Substitutions in a nanobody designed against a tail assembly chaperone

The target is a tail assembly chaperone from Hyphomicrobiales, or possibly one domain of it.

Target sequence: MEQIPDEPEPLPGAELYLSAFHDLSGDRQYGAMGGAGPIPWLALDRWAGRAGLDGDDFDRLVRMVRAVDAEWLADQAERAEAERQRQKRD

The site comprises a proline-rich loop (Glu9 to Ala14), a helical segment bearing Tyr17, Leu18 and Phe21, and a helical stretch running from basic Arg60 and Arg63, past nonpolar Met64 and Val68, to acidic Glu71, Asp75 and Glu78. The binder is a 118-residue nanobody.

Starting sequence: QVQLQESGGGLVQAGGSLRLSCAGSGRTSFIFYMAWFRQAPGKEREFVSSILTFLDFAVYRDSVKGRFTIARDNAANAVYLQMNSLKPEDTAVYYCAALKLVSARYYWGQGTQVTVSS

This is the structural model for those sequences.
Amino acid sequence: MEQIPDEPEPLPGAELYLSAFHDLSGDRQYGAMGGAGPIPWLALDRWAGRAGLDGDDFDRLVRMVRAVDAEWLADQAERAEAERQRQKRD
Amino acid sequence: QVQLQESGGGLVQAGGSLRLSCAGSGRTSFIFYMAWFRQAPGKEREFVSSILTFLDFAVYRDSVKGRFTIARDNAANAVYLQMNSLKPEDTAVYYCAALKLVSARYYWGQGTQVTVSS
């Protein structure tokens, strides 16, 4: 067995964002060609409300989710472009 | 997929300062959280500090607040830990960790030794 480190303690400052991004990624809309859209504002607002977030905690969630989502969408666009280039060479 | 390299450890007298660095390489996309943990001989690994990399929002263990500062170095795709007013009880191997949002997986560095003598 590879020595997997015991989780020494909770993930301070991370678990909320993991849950939010995971849950909210299922609410994306996709175009007819499969292109991913952003996480909808209403989904994010509803999720935060159910988690009891307000004030600074709400602002941080929104800013974090939007920043990560923008990076995810950029990565998806890069992957789609790379696939088109491979197909052109084939 | 992510490789983390710590540096900056060493031997220092109580009251002194050190700056640890953790540089990430490889597929570093989606790292939203980086943290420092430490482990002293015979003790369990414990949380020291973390930062939300997109927001520069930091959290600290109570015993290091006011003495340690975590910061992101955007230019180097790295995080560092400034440690001031060091005490012998800060002696430990310090580990850098990163968390990718999509995989929910921690990536760990090899650790750097910090020794604070009285």
């Amino acid at each position: 067995m590879e020595q997997i480190p015991d989780e020494p303690e909770p993930l301070p400052g991370a678990e909320l964002y993991l849950s939010a991004f995971h849950d909210l990624s299922g609410d994306r809309q996709y175009g007819a060609m499969g292109g991913a859209g952003p996480i909808p504002w209403l989904a994010l607002d509803r999720w935060a409300g159910r988690a009891g977030l307000d004030g600074d905690d709400f602002d941080r969630l929104v800013r974090m989710v939007r920043a990560v989502d923008a990076e995810w969408l950029a990565d998806q666009a890069e992957r789609a472009e790379a696939e088109r280039q491979r197909q052109k060479r084939d | 997929q992510v490789q983390l390299q710590e540096s900056g450890g060493g031997l220092v007298q109580a009251g002194g300062s050190l700056r640890l660095s953790c540089a990430g390489s490889g597929r570093t996309s989606f790292i939203f959280y980086m943290a420092w943990f430490r482990q002293a001989p015979g003790k369990e690994r414990e949380f020291v500090s973390s930062i939300l990399t997109f927001l520069d929002f930091a959290v600290y263990r109570d015993s290091v607040k006011g003495r340690f500062t975590i910061a992101r170095d955007n230019a180097a795709n790295a995080v560092y830990l400034q440690m001031n007013s060091l005490k012998p009880e800060d002696t430990a191997v310090y580990y850098c960790a990163a968390l990718k949002l999509v995989s929910a997986r921690y990536y760990w560095g090899q650790g750097t030794q910090v020794t604070v003598s009285s």

Residues are numbered sequentially along each chain, not by an antibody scheme. All structures and binding outcomes are computational predictions, and none has been measured. Each mutant is built on and compared with the parent, the best design up to that point.

The thing to know about p.Leu99Phe is that it is predicted to weaken the interaction. In the parent, Leu99 of CDR3 rests against target Leu11 and Leu18. The mutant cannot be placed on the target with confidence, so its contacts are unknown, but a rigid aromatic ring may be too bulky for this spot. Leu99 is retained.

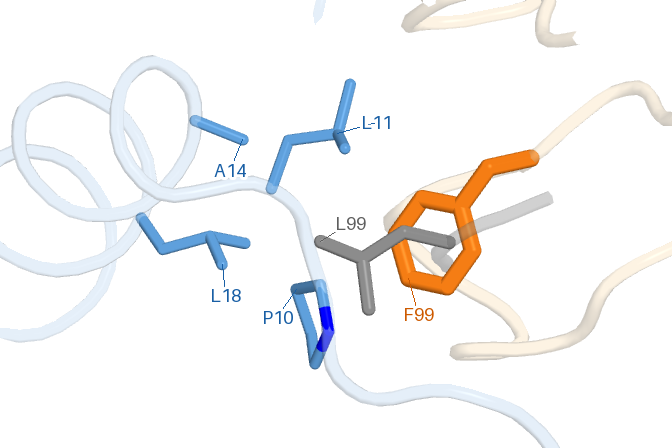
Close-up of p.Leu99Phe near target Pro10, Leu11, Ala14 and Leu18, with the old side chain gray, the new one orange and target residues blue. In every panel, a dashed line is a polar contact in that particular model; only those that persist from model to model count as bonds in the text.

If the binder is given p.Arg27Asp + p.Ser29Ala, it is expected to bind about as well as before. Arg27 of CDR1 lies near the like-charged target Arg79, while Asp27 finds no stable partner. Ala29, like serine, only grazes target Glu71. Removing a possible repulsion without adding a contact seems to achieve little, and the parent is unchanged.

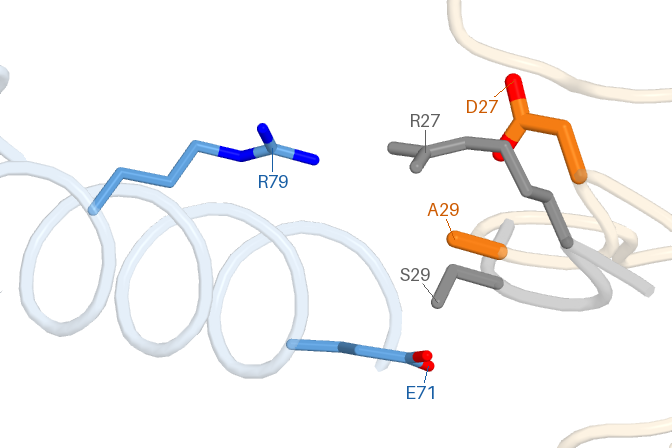
Close-up of p.Arg27Asp + p.Ser29Ala with target Glu71 and Arg79.

The p.Ser29Arg mutant is predicted to associate more readily than the parent. Where serine hardly reaches target Glu71, arginine lies along Glu71 and Asp75 and forms salt bridges with both and with Glu78. A long, positive side chain suits this acidic face, apparently outweighing the loss of a hydrogen bond from binder Ser50 to the target Pro12 backbone. This mutant becomes the parent.

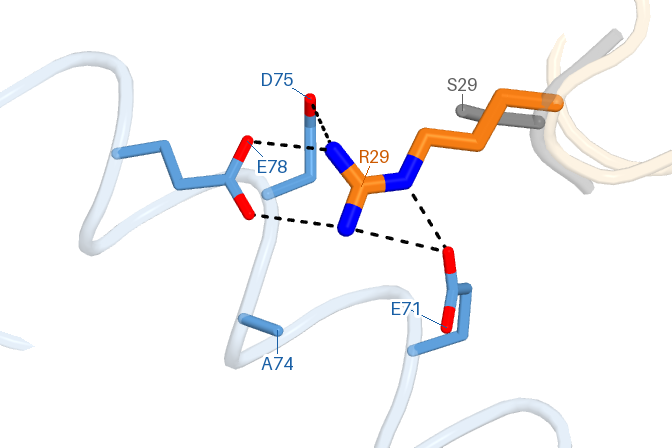
Close-up of p.Ser29Arg with target Glu71, Ala74, Asp75 and Glu78.

With p.Leu55Gln + p.Leu101Ile, the modelled interaction weakens greatly. In CDR2, polar Gln55 keeps leucine's contact with target Met64 but loses Arg63. In CDR3, Ile101 keeps target Val68 but loses Leu18 and Phe21. The binder's Ser50 hydrogen bond returns, yet its Arg29 stops packing against target Glu71 and Asp75, and its Phe54 leaves Val68. Thinner packing probably explains the decline, which cannot be assigned to either substitution alone. Neither is kept.

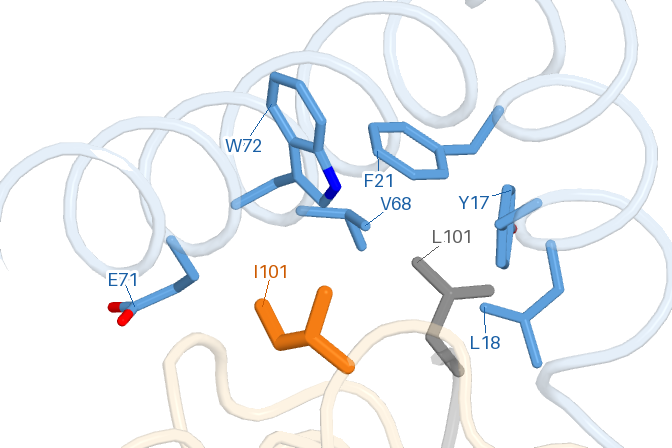
Close-up of p.Leu101Ile with target Tyr17, Leu18, Phe21, Val68, Glu71 and Trp72.

Given p.Tyr33Arg, the binder is expected to bind far worse. Tyr33 of CDR1 sits against target Leu11, Pro12 and Ala14 and hydrogen-bonds to the Pro12 backbone. No reliable binding arrangement emerges with arginine. A flexible, charged side chain is presumably a poor replacement for a ring on this nonpolar part of the loop, and Tyr33 stays.

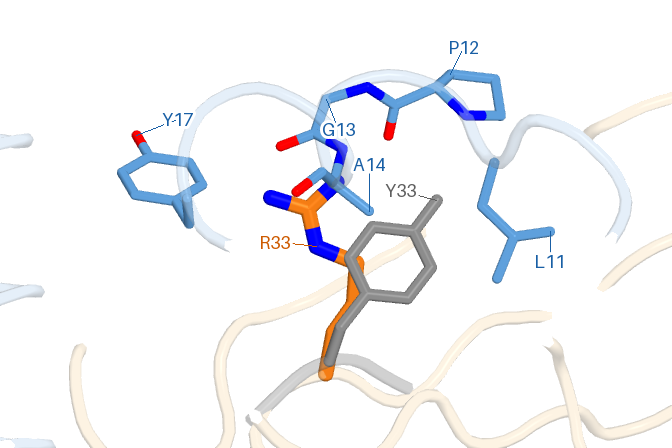
Close-up of p.Tyr33Arg, laid onto the parent's pose, with target Leu11, Pro12, Gly13, Ala14 and Tyr17.

The p.Phe57Glu mutant is computed to associate less readily than the parent. Phe57 of CDR2 lies against target Arg60, and glutamate preserves that contact while adding a salt bridge. The ion pair may be worth less than an aromatic face against the arginine, since charged groups must shed water to pair. Phe57 is retained.

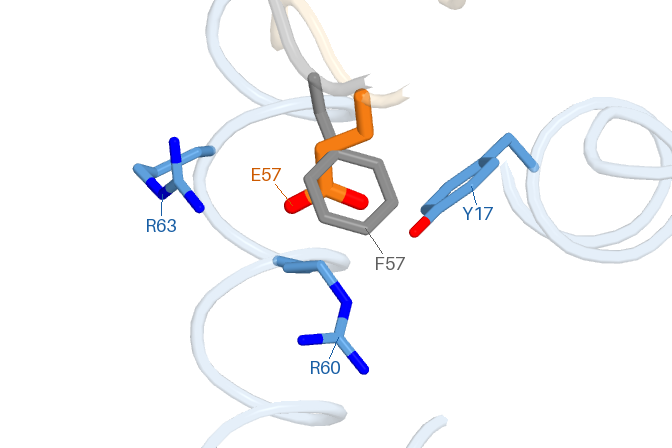
Close-up of p.Phe57Glu with target Tyr17, Arg60 and Arg63.

The effect of p.Phe30Ile is a weaker predicted interaction. Phe30 of CDR1 covers target Glu71, Trp72 and Asp75, whereas isoleucine only brushes Glu71 and Trp72. Although the binder's Ser50 hydrogen bond reappears, its Arg29 loses packing against target Glu71 and the salt bridge to Asp75. The broad ring seems both to cover the helix and to support its neighbor, and it is kept.

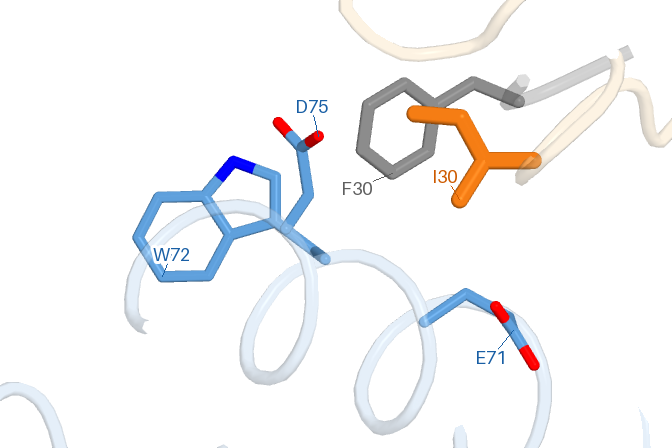
Close-up of p.Phe30Ile with target Glu71, Trp72 and Asp75.

If the binder carries p.Leu52Glu + p.Leu55Ile, it is predicted to bind much worse. Leu52 of CDR2 touches target Tyr17 and Arg60 in this parent; glutamate stays against Tyr17 and hydrogen-bonds to it but leaves Arg60. Ile55 keeps target Arg63 and trades Met64 for Arg60. Binder Tyr106 gains contact with target Pro10 and a hydrogen bond to the Leu11 backbone, but binder Tyr33 loses both its packing and its hydrogen bond at Pro12. A charge beside nonpolar surface may unsettle the fit, though this pair does not separate the substitutions. The parent stands.

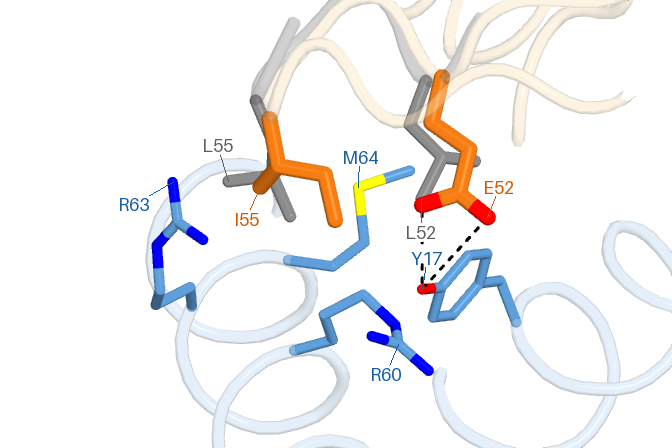
Close-up of p.Leu52Glu + p.Leu55Ile with target Tyr17, Arg60, Arg63 and Met64.

The p.Leu55Ile + p.Arg105Lys mutant is predicted to associate more readily than the parent. Ile55 now holds target Arg63 and Met64 and adds Arg60. Neither arginine nor lysine at CDR3 position 105 makes lasting contact, and binder Tyr106 loses target Pro8. Wider packing by isoleucine is a plausible cause, but an indirect contribution from Lys105 cannot be excluded. The result also points to Glu52 as the likelier liability in the preceding mutant. Both substitutions enter the parent.

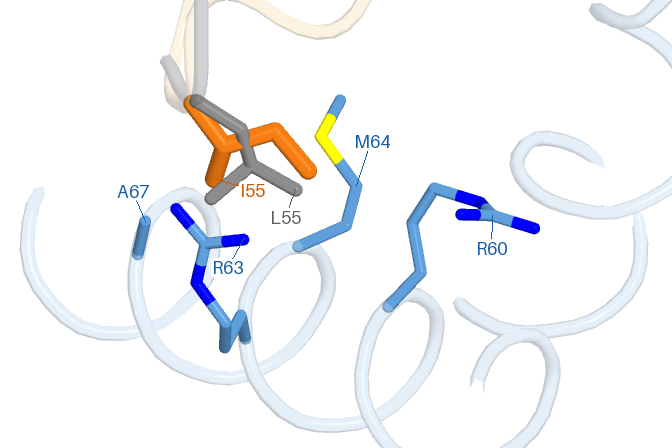
Close-up of p.Leu55Ile with target Arg60, Arg63, Met64 and Ala67.

For p.Phe32Leu + p.Leu101Val, the computed interaction is much weaker. Phe32 of CDR1 spans target Ala14, Tyr17, Leu18 and Met64, of which leucine keeps only Met64. Val101 holds target Leu18 and Val68 but loses Phe21. Binder Val102 picks up target Trp72, while binder Arg29 loses its salt bridge to Glu71 and its hold on Asp75. Shrinking both side chains may leave the nonpolar center underfilled, although their separate shares are unknown here. The pair is discarded.

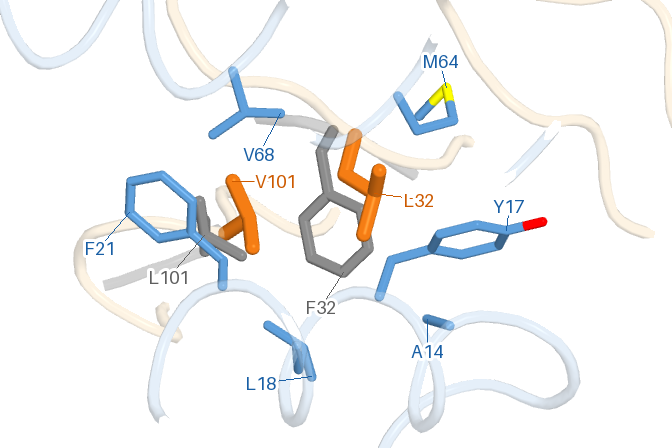
Close-up of p.Phe32Leu + p.Leu101Val with target Ala14, Tyr17, Leu18, Phe21, Met64 and Val68.

Given p.Arg29Tyr, the binder is expected to bind far worse. Tyrosine still touches target Asp75, but it loses Glu71 and cannot form arginine's salt bridges. Binder Phe32 also leaves target Tyr17, and binder Leu101 leaves Leu18. Taken with the serine and alanine results, this suggests that position 29 benefits from positive charge with reach, and that bulk alone is insufficient. Arg29 stays.

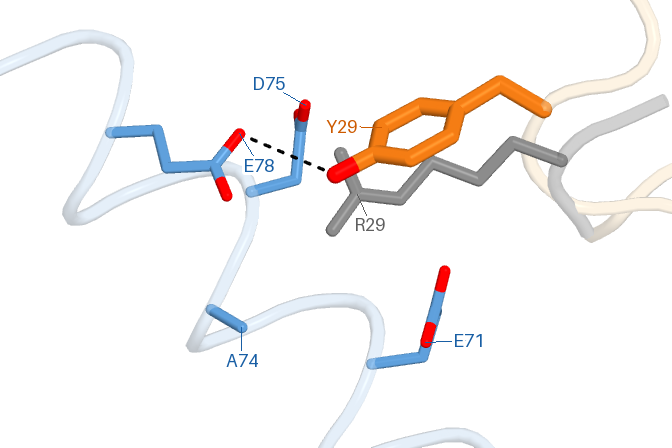
Close-up of p.Arg29Tyr with target Glu71, Ala74, Asp75 and Glu78.

The p.Phe32Leu + p.Tyr33Phe mutant is expected to associate less readily than the parent. Leu32 keeps target Leu18 and Met64 and gains Val68, but gives up Ala14 and Tyr17. Phe33, lacking the hydroxyl, loses the hydrogen bond to target Pro12 and shifts from Leu11 and Pro12 toward Gly13 and Tyr17, still touching Ala14. Binder Phe47 gains target Leu11, and binder Leu99 loses Leu18. The rearranged contacts seem to compensate only partly, and the hydroxyl's own value is not isolated. Neither substitution is carried forward.

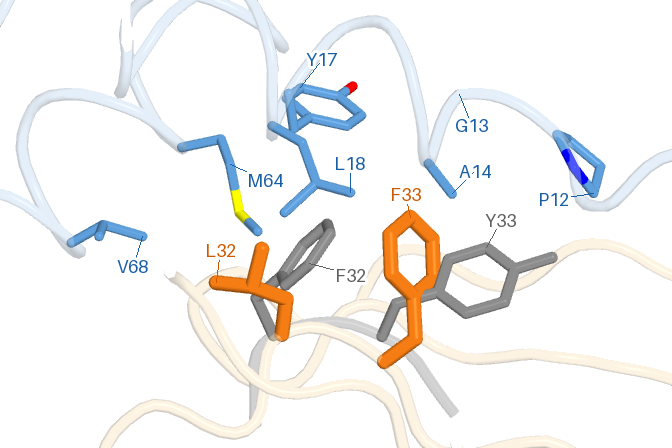
Close-up of p.Phe32Leu + p.Tyr33Phe with target Pro12, Gly13, Ala14, Tyr17, Leu18, Met64 and Val68.

The substitution p.Leu52Gly greatly weakens the predicted interaction. In the current parent, Leu52 bridges target Tyr17 and Met64, whereas the glycine mutant yields no trustworthy model of the complex. Removing the side chain probably leaves a gap and may loosen CDR2. Together with the glutamate result, this suggests a need for nonpolar bulk, and Leu52 remains.

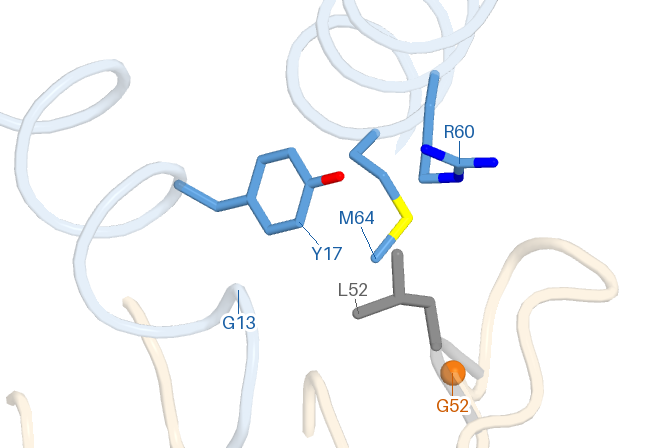
Close-up of p.Leu52Gly with target Gly13, Tyr17, Arg60 and Met64.

If the binder is given p.Leu101Val + p.Tyr106Leu, it is predicted to bind better. With binder Phe32 present, Val101 keeps leucine's contacts with target Leu18, Phe21 and Val68. Leu106, also in CDR3, meets target Leu11 as tyrosine does. Binder Tyr33 gains target Gly13, and the binder's Ser50 regains its hydrogen bond to the Pro12 backbone. The smaller side chains may let the binder settle closer to the loop, but their own contacts do not explain the gain or show which is responsible. Both enter the parent.

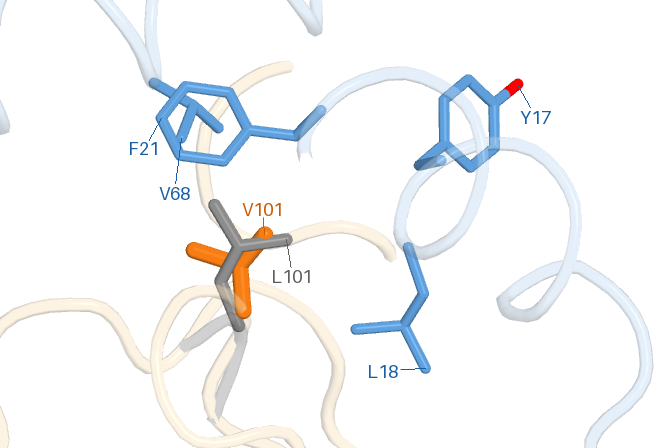
Close-up of p.Leu101Val with target Tyr17, Leu18, Phe21 and Val68.

The p.Ala58Pro + p.Ala104Gly mutant is predicted to associate far less readily than the parent. Position 58 of CDR2 has no persistent target contact with either residue. Glycine at CDR3 position 104 loses alanine's glancing contact with target Leu18, and framework Phe37 leaves target Leu11. These small changes hardly account for so large a decline. Proline restricts the backbone and glycine frees it, so altered loop shape is a possible cause. Both alanines stay.

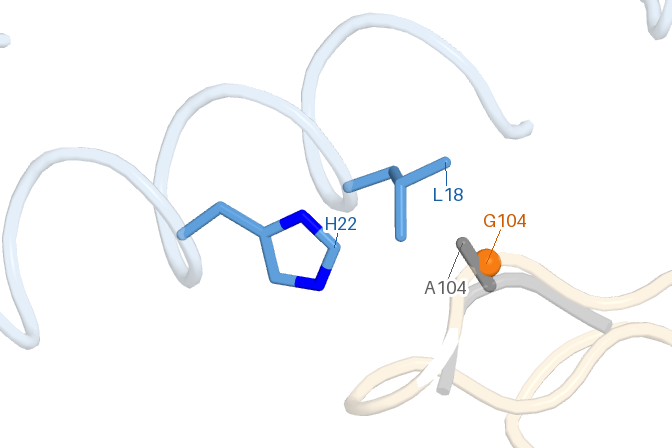
Close-up of p.Ala104Gly with target Leu18 and His22.

On its own, p.Phe32Leu sharply weakens the modelled interaction. Leucine retains target Tyr17, Leu18 and Met64 but loses Ala14. Binder Leu99 gains target Leu11, while binder Phe37 loses it and binder Arg29 stops packing against Glu71. Every mutant with Leu32 loses the Ala14 contact and falls below its parent, suggesting that the ring's full span matters. Phe32 is retained.

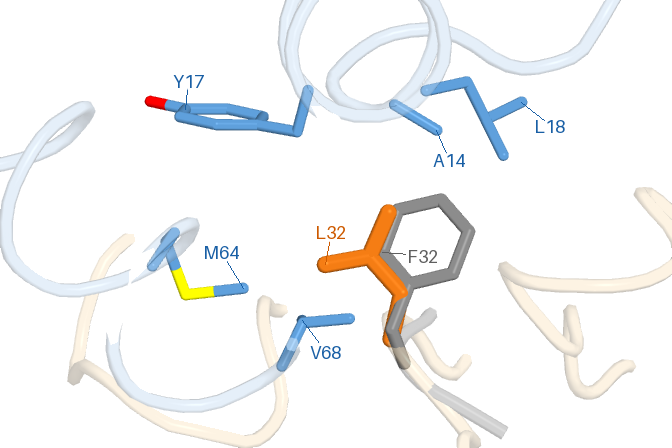
Close-up of p.Phe32Leu with target Ala14, Tyr17, Leu18, Met64 and Val68.

The best design overall is p.Ser29Arg + p.Leu55Ile + p.Leu101Val + p.Arg105Lys + p.Tyr106Leu. It is predicted to bind far better than the starting nanobody, with moderate confidence in the modelled interface.

Final sequence: QVQLQESGGGLVQAGGSLRLSCAGSGRTRFIFYMAWFRQAPGKEREFVSSILTFIDFAVYRDSVKGRFTIARDNAANAVYLQMNSLKPEDTAVYYCAALKVVSAKLYWGQGTQVTVSS

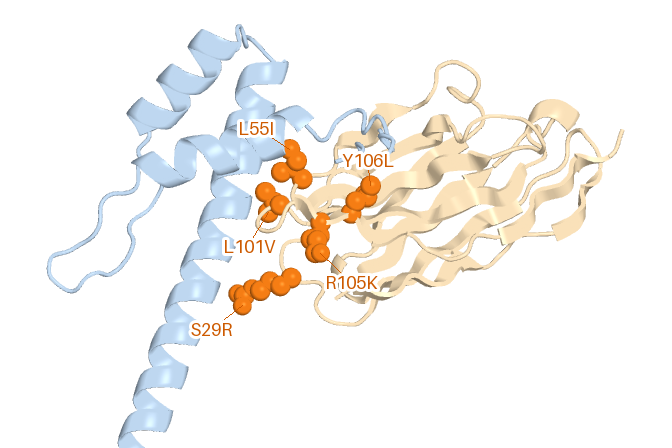
The whole final complex, with the target pale blue, the binder pale orange and side chains that differ from the start shown as orange spheres.

For this target, the predictions favor a largely nonpolar binding surface with a positive charge at one edge. Binder Arg29 supplies that charge to target Glu71, Asp75 and Glu78, beside an aromatic Phe30 over Trp72. The nonpolar center, formed by target Tyr17, Leu18, Phe21, Met64 and Val68, favors binder Phe32 surrounded by aliphatic Leu52, Leu99 and Val101, with Phe54 also in contact but untested. At the target loop, binder Tyr33 and Ser50 hydrogen-bond to the Pro12 backbone, and Leu106 meets Leu11. Near target Arg60 and Arg63, packing by binder Ile55 and Phe57 is favored. The support for Ile55, Val101 and Leu106 comes only from paired substitutions.

The predictions argue against smaller aliphatic residues at binder positions 30 and 32, tyrosine at 29, arginine at 33, glycine at 52, phenylalanine at 99, and glutamate at 57 despite its salt bridge. Glu52, Gln55, Ile101, Phe33, Pro58 and Gly104 in the binder also warrant caution, although each is seen only alongside another substitution.